A phenylalanine on a strand of the target, lying where the binder's first helix and first strand both reach it, is the landmark of this site. The target is a DUF4279 domain-containing protein from Hyphomicrobiales, and the binder is a 68-residue minibinder. All structures here are computer models, and every effect on binding is predicted from them rather than measured.

Target sequence: MAEVHETAASLRFHGDDLDPEEISRVLGAQPTRCRKKGGIWITPSGKEKIARTGSWNFAAKKEPPCDLDKQINRIFSDLSDDINAWKVIASRYRGNIFVGLFLSSLNEGLTLSPTTLSAIGSRGLVLGFDIYSGDGKE

Starting binder: GLYENLSPEMLKVFITLAEESKKKAKKRGYEVDMFAENGYAHIYIRQVNVKRKRKSIEEAEEEEEEEQ

Predicted structure:
Amino acid sequence: MAEVHETAASLRFHGDDLDPEEISRVLGAQPTRCRKKGGIWITPSGKEKIARTGSWNFAAKKEPPCDLDKQINRIFSDLSDDINAWKVIASRYRGNIFVGLFLSSLNEGLTLSPTTLSAIGSRGLVLGFDIYSGDGKE
Amino acid sequence: GLYENLSPEMLKVFITLAEESKKKAKKRGYEVDMFAENGYAHIYIRQVNVKRKRKSIEEAEEEEEEEQ
Repeated sequence: MAEVHETAASLRFHGDDLDPEEISRVLGAQPTRCRKKGGIWITPSGKEKIARTGSWNFAAKKEPPCDLDKQINRIFSDLSDDINAWKVIASRYRGNIFVGLFLSSLNEGLTLSPTTLSAIGSRGLVLGFDIYSGDGKE
Repeated sequence: GLYENLSPEMLKVFITLAEESKKKAKKRGYEVDMFAENGYAHIYIRQVNVKRKRKSIEEAEEEEEEEQ
């Protein structure tokens, strides 16, 4: 069966004074995950952790094909289209589009369109990624 | 050039990606090459000495949070 995602995208904000309800109200959607600094959260392995900073995370839905431009576009289309509201939030908190890249071979590439880059930049966000190797079976 | 046809907003995004992501990737055993063409950003990743296992996005989020 085809892999659901070879890339995973999410929108993230971080900050010690982060108020998740403010971000949800301003951007018009509930997060996939959020935390206040000092809040207790449970890792996937079942450990209790204390959040070292506040966070608000909104992940791309898994239903679309693994297409990074489409994943990022879907995130923005599910949220406010008010660019000024985005700039206000991004001035208060550290905002980024985070991309998980899951490699199955020794050499892989990706492409981001000018529309995607502009959408990220006009909202006051930066782009980050992390790379994980796979065994090729998944 | 390498970054031609990028608006100031797009250039900021691409430069940030290049600076931060290449540093992280090299520490994890990947070499990253980046260039822009007609406003598109192209990113190529070559595995050199990688020991990390494949992770779900949830596991990646846990690891990032623990590093904060």

That phenylalanine is the target's F129. The binder's first helix runs across it and the target's L117, I120 and L127, while its second strand pairs with the target's backbone from L106 to L112. A loop then passes the target's Y132 and leads into an acidic second helix facing the target's R12, R33 and R35. Each trial makes a pair of substitutions in the baseline, the best binder so far.

The first trial combines S21W and R28F in the first helix, and it performs about as well as the baseline in silico. Tryptophan reaches beyond the target's F129 to L101 and I131, but phenylalanine gives up the arginine's salt bridge to the target's D130. Added packing may offset the lost charge pair. Neither substitution is kept.

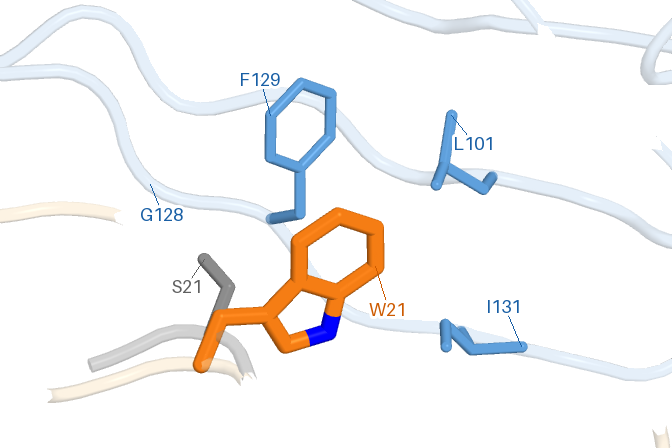
S21W beside target residues L101, F129 and I131, with the old side chain gray, the new one orange and the target's residues blue. Only one of the repeated predictions is pictured each time, with dashes for its possible hydrogen bonds; the text goes by what most predictions agree on, which may be fewer bonds.

K55Q in the loop and E61S in the second helix leave predicted performance essentially unchanged. The lysine rests on the target's Y132 and the glutamate pairs with its R33, whereas neither replacement holds a lasting contact. These interactions appear dispensable here, and the baseline stands.

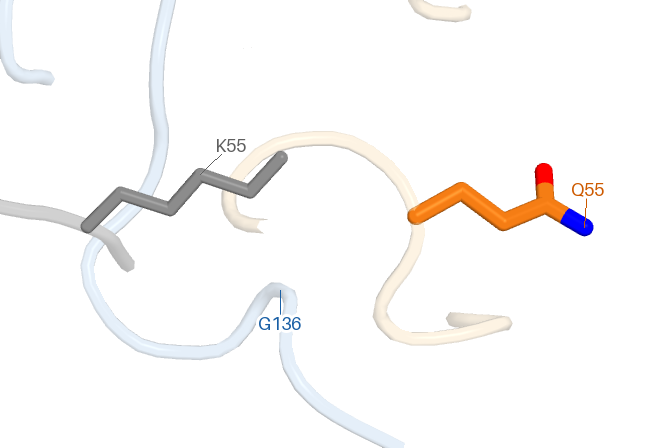
K55Q near target G136, with the old binder laid onto the new pose.

With I43V in the second strand and E65L in the second helix, the design is level with the baseline in silico. Valine, branched like isoleucine, preserves pairing with the target's L110 and also touches F129. Leucine loses a salt bridge to the target's R35 and packing against W41. The effects may be small or may cancel, and the pair is set aside.

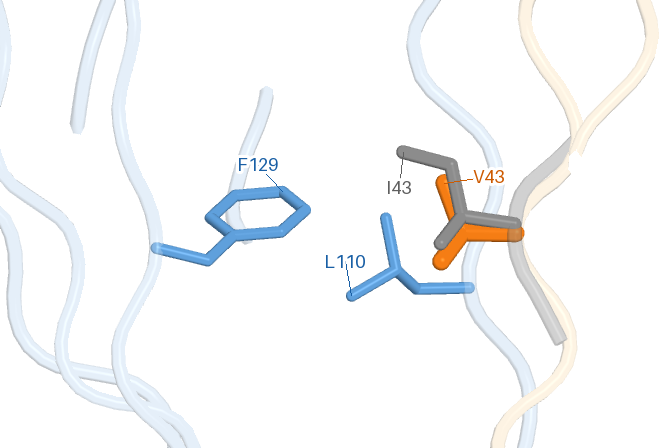
I43V with target residues L110 and F129.

Next come R54V in the loop and E64H in the second helix, which together outperform the baseline by a wide margin in silico. Where arginine lies against the target's G134, valine packs against Y132 and forms a backbone hydrogen bond with S133, plausibly because its branched side chain favors an extended chain. Histidine trades a salt bridge with the target's R12 for hydrogen bonds to R12 and D130, plus contact with F98. A polar ring seems suited to this mix of charged and aromatic neighbors. The credit cannot be divided, and both substitutions are carried forward.

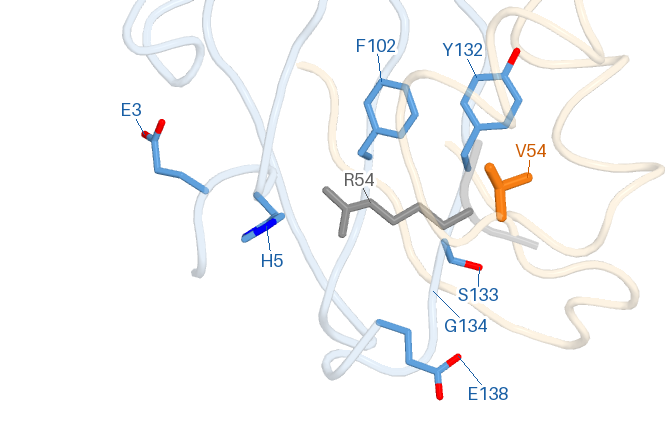
R54V among target residues including F102, Y132, S133 and G134.

L6I, just before the first helix, and E9R, within it, underperform the new baseline in silico. Isoleucine settles against the target's L117, but arginine abandons the glutamate's contacts with G121 and S122, and the binder's V13 loses the target's L127. The start of the helix may be less well seated, and the pair is dropped.

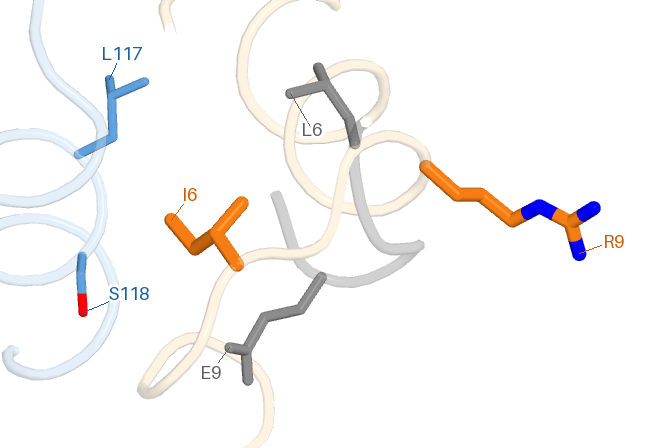
E9R and L6I near target L117 and S118, with the old binder laid onto the new pose.

The variant carrying I45L in the second strand and K53H in the loop underperforms in silico and is not kept. Leucine retains backbone pairing with the target's E108, but its packing shifts from L101 to F129. Histidine moves the loop contact from the target's G134 to Y132 and S133. With contacts mostly exchanged, the cause is unclear.

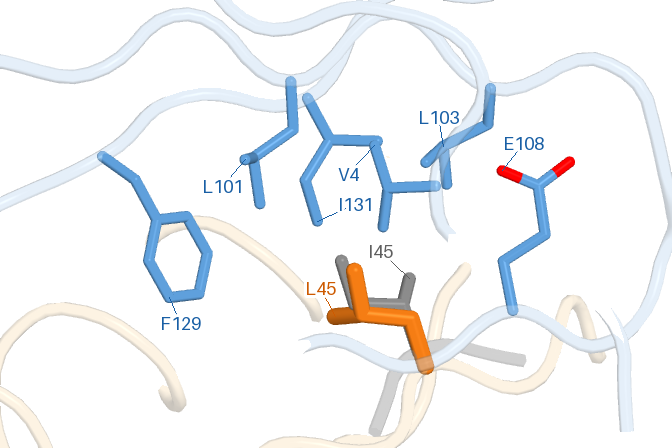
I45L amid target residues L101, L103, E108, F129 and I131.

R46W in the second strand, paired with E65A, also underperforms in silico. Tryptophan stays on the target's N107 and adds M1. Alanine still touches the target's W41 but cannot make the salt bridge that glutamate forms with R33 in this baseline. Lost charge may contribute, although the earlier pair containing E65L is tolerated, so the tryptophan could equally be responsible. The baseline is retained.

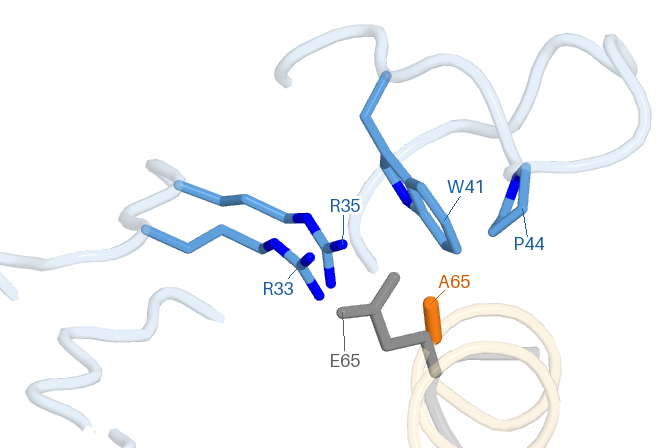
E65A facing target residues R33, R35, W41 and P44.

Changing the second helix with I57F and H64E gives a design that underperforms in silico. Phenylalanine leaves the target's E6 and spreads over a patch including A8, F98 and G100. The restored glutamate loses the histidine's hydrogen bonds and puts a negative charge near the target's D130. Repulsion may outweigh the broader packing, and the baseline keeps I57 and H64.

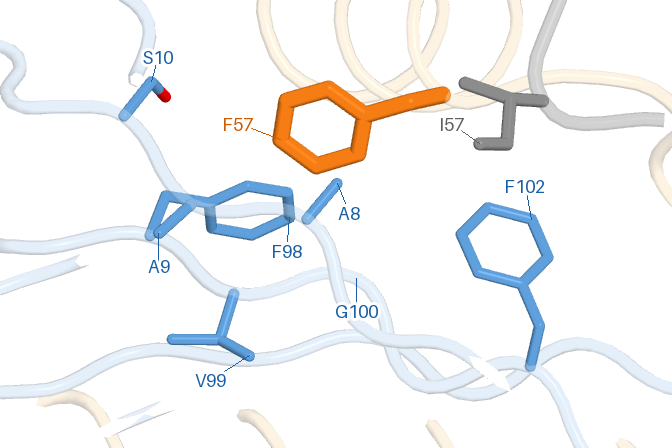
I57F against target residues A8, S10, F98, G100 and F102.

E9L in the first helix and A41E in the second strand underperform severely in silico. Leucine, like arginine before it, fails to hold the target's G121 and S122. The new glutamate keeps the backbone bond to the target's L112 but loses alanine's contact with L117. A charge is probably costly beside this nonpolar surface, though either substitution could contribute. Both are discarded.

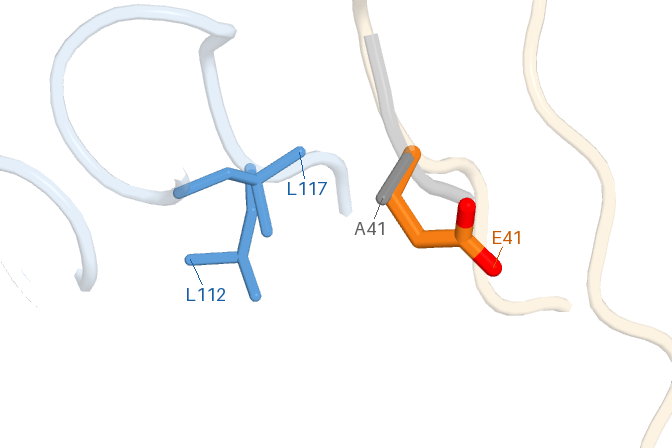
A41E next to target residues L112 and L117.

S21T in the first helix and E63L in the second outperform the baseline in silico. Threonine stays against the target's F129 without serine's hydrogen bond to that backbone, and the binder's L17 now meets F129 too. The glutamate only grazes the target's Y132, and leucine has no regular partner. Better nonpolar packing or leucine's preference for helices might help, but the contacts do not settle it. Both substitutions enter the baseline.

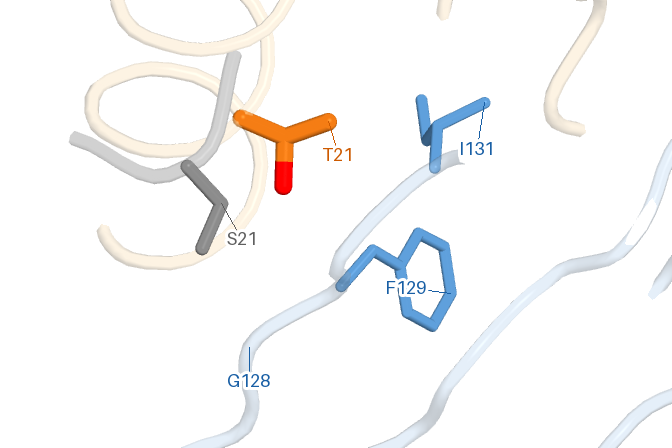
S21T alongside target residues G128, F129 and I131.

Against this baseline, S56E in the loop with E66L in the second helix underperforms in silico and is dropped. Binder position 56 only brushes the target's F102 either way. The clearer change is at 66, where glutamate hydrogen-bonds to the target's T43 and S45. Leucine has no side-chain acceptors and is left in glancing contact with the target's K49.

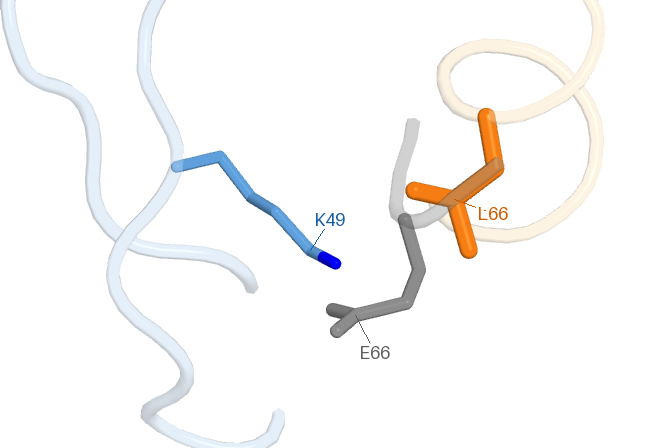
E66L near target K49, with the old binder laid onto the new pose.

K24F in the first helix and R46Q in the second strand make no appreciable difference in silico. Lysine sits at the fringe of the target's F129, yet phenylalanine finds no stable contact there: a nearby ring does not guarantee stacking. Glutamine lies against the target's N107 as arginine does. The baseline is unchanged.

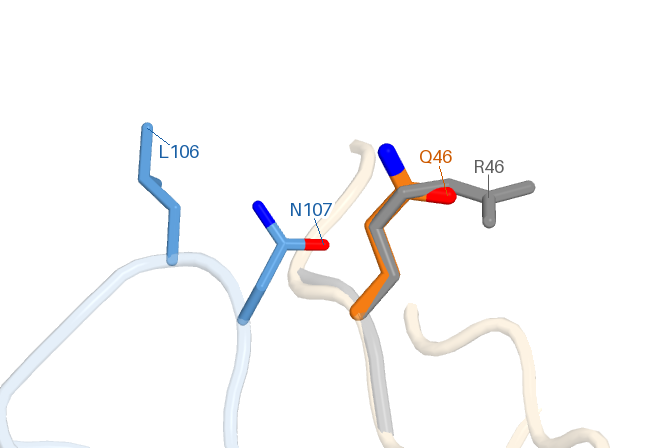
R46Q with target residues L106 and N107.

The conservative pair S56T and E65D underperforms in silico. Threonine remains marginal to the target's F102. Aspartate keeps the salt bridges to the target's R33 and R35 and adds R12, but loses packing with W41 and P44, while the binder's E66 loses its hydrogen bond to the target's T43. The shorter side chain may draw the helix out of position. Neither substitution is adopted.

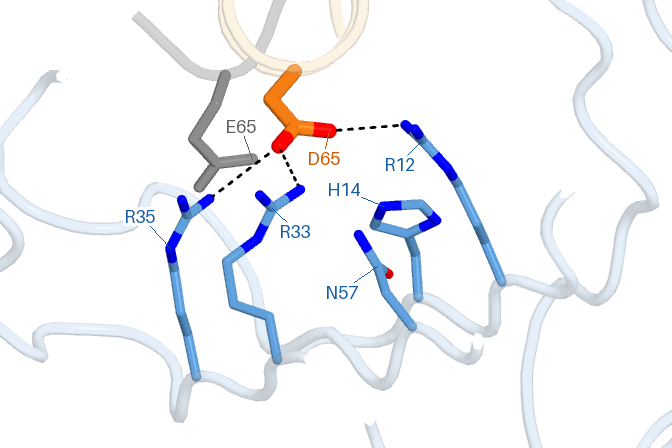
E65D among target R12, R33 and R35, with the old binder laid onto the new pose.

R52Y in the loop and I57M in the second helix underperform by a large margin in silico. Binder position 52 goes from slight contact with the target's S133 to none that lasts. Methionine keeps the target's A8 and F102 but loses E6 and T7, and the binder's H64 no longer bonds to the target's D130. Isoleucine's compact shape may help seat this helix, although a cost from tyrosine cannot be excluded. The baseline stands.

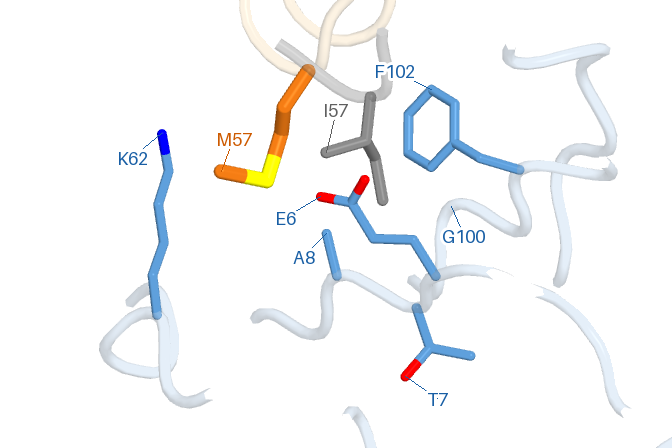
I57M beside target residues E6, T7, A8 and F102.

With V13S in the first helix and Q68V at the C terminus, the design greatly underperforms in silico and is set aside. V13 fits against the target's I120 and L127, whereas the smaller, polar serine scarcely reaches the surface, and neighboring helix contacts also disappear. Q68V loses the target's W41. Loosening the hydrophobic face of the helix is a likely explanation, but it is not isolated.

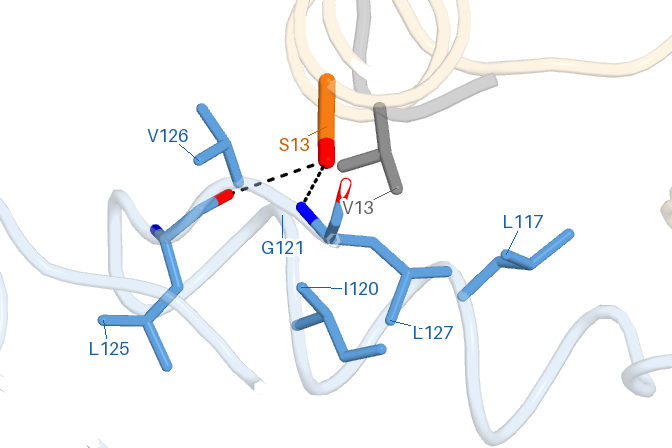
V13S surrounded by target residues I120, L125, V126 and L127.

A60K and E66D, both in the second helix, underperform the baseline in silico. Lysine touches the target's Y132 just as alanine does. Aspartate forms a salt bridge with the target's K49 but loses the hydrogen bonds to T43 and S45, suggesting that reach matters as well as charge. The pair is not kept.

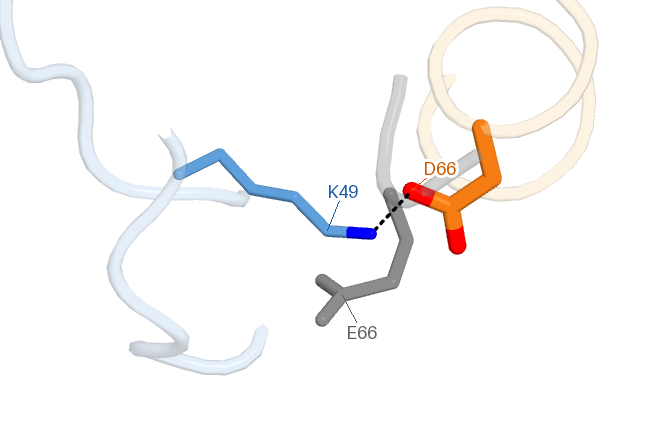
E66D near target K49, with the old binder laid onto the new pose.

When V54K accompanies E66L, the result underperforms in silico. Lysine loses valine's packing against the target's F102 and Y132, along with the backbone bond to S133. Leucine finds the target's W41 this time but again forfeits the bonds to T43 and S45. Either loss could explain the decline, and the baseline is retained.

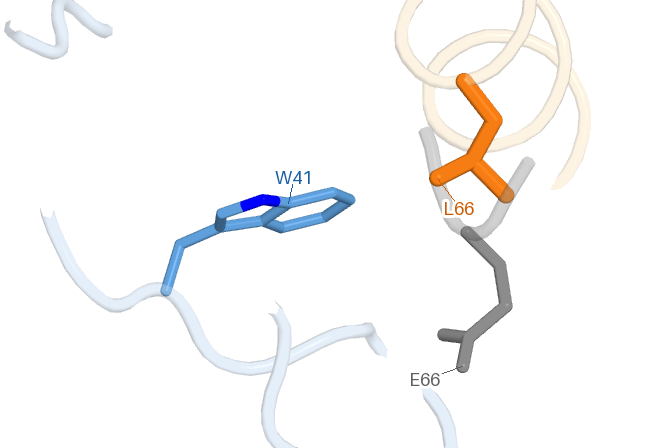
E66L by target W41, with the old binder laid onto the new pose.

Q47N in the second strand and V54Y in the loop underperform in silico and are discarded. Asparagine preserves backbone pairing with the target's L106 but lacks glutamine's hydrogen bonds to S105 and S133. Tyrosine merely skims the target's Y132, and both it and the binder's Y30 lack the baseline's bonds to the target's S133. A shortened amide and a bulky ring seem to unsettle the same polar network.

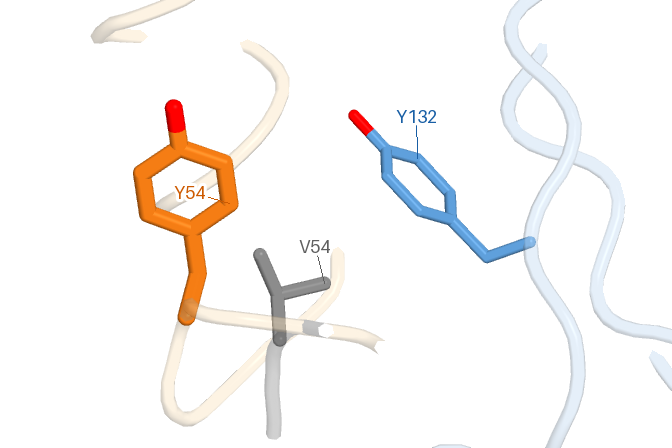
V54Y near target Y132, with the old binder laid onto the new pose.

N5G near the N terminus and R28K in the first helix outperform the baseline in silico. Binder position 5 has no persistent target contact in either form. Lysine reproduces arginine's salt bridge to the target's D130 and hydrogen bond to the I131 backbone. Elsewhere, packing is gained at the target's G109 and lost at V126 and T111, so the contacts offer no clear reason for the improvement. Both substitutions are kept.

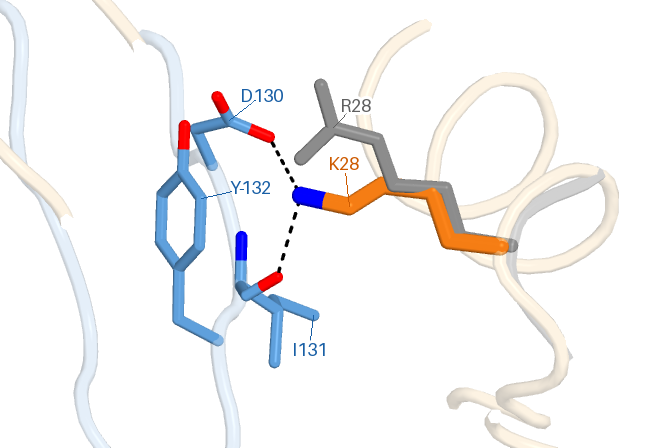
R28K with target residues D130, I131 and Y132.

The best design overall carries N5G, S21T, R28K, R54V, E63L and E64H. It far outperforms the start in silico, and its interface is predicted with confidence.

Final binder: GLYEGLSPEMLKVFITLAEETKKKAKKKGYEVDMFAENGYAHIYIRQVNVKRKVKSIEEAEELHEEEQ

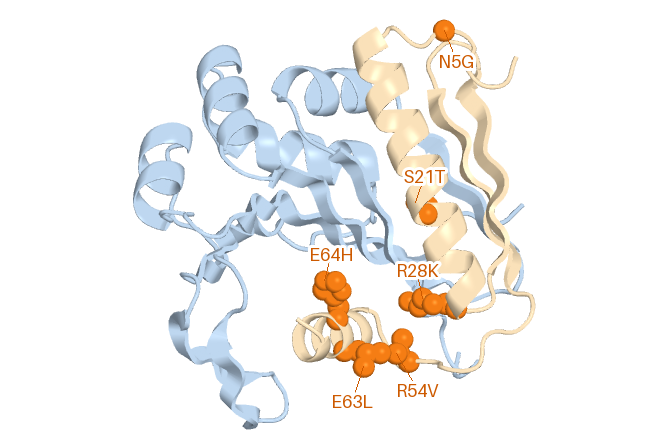
The final complex, with the target pale blue, the binder pale orange and side chains that differ from the start as orange spheres.

The predictions favor a binder whose second strand pairs with the target's L106 to L112 through binder positions 41, 43, 45 and 47. They point to a small nonpolar residue at 41, branched hydrophobic residues at 43 and 45, and glutamine's reach at 47. Along the first helix, the favored pattern is glutamate at 9, nonpolar residues at 10, 13 and 17, threonine at 21 against the target's F129, and lysine at 28 opposite its D130.

In the loop and second helix, the models favor valine at 54 and isoleucine at 57 near the target's F102, histidine at 64 by its R12 and F98, and glutamates at 65 and 66 to reach its arginines and its T43 and S45. Because the substitutions come in pairs, each single preference remains an inference. For predicted binding, the things to avoid are a polar residue at 13, a charge at 41, long or bulky replacements at 54 and 57, an acid at 64, loss of glutamate at 9 or 66, and shortened side chains at 47 or 65.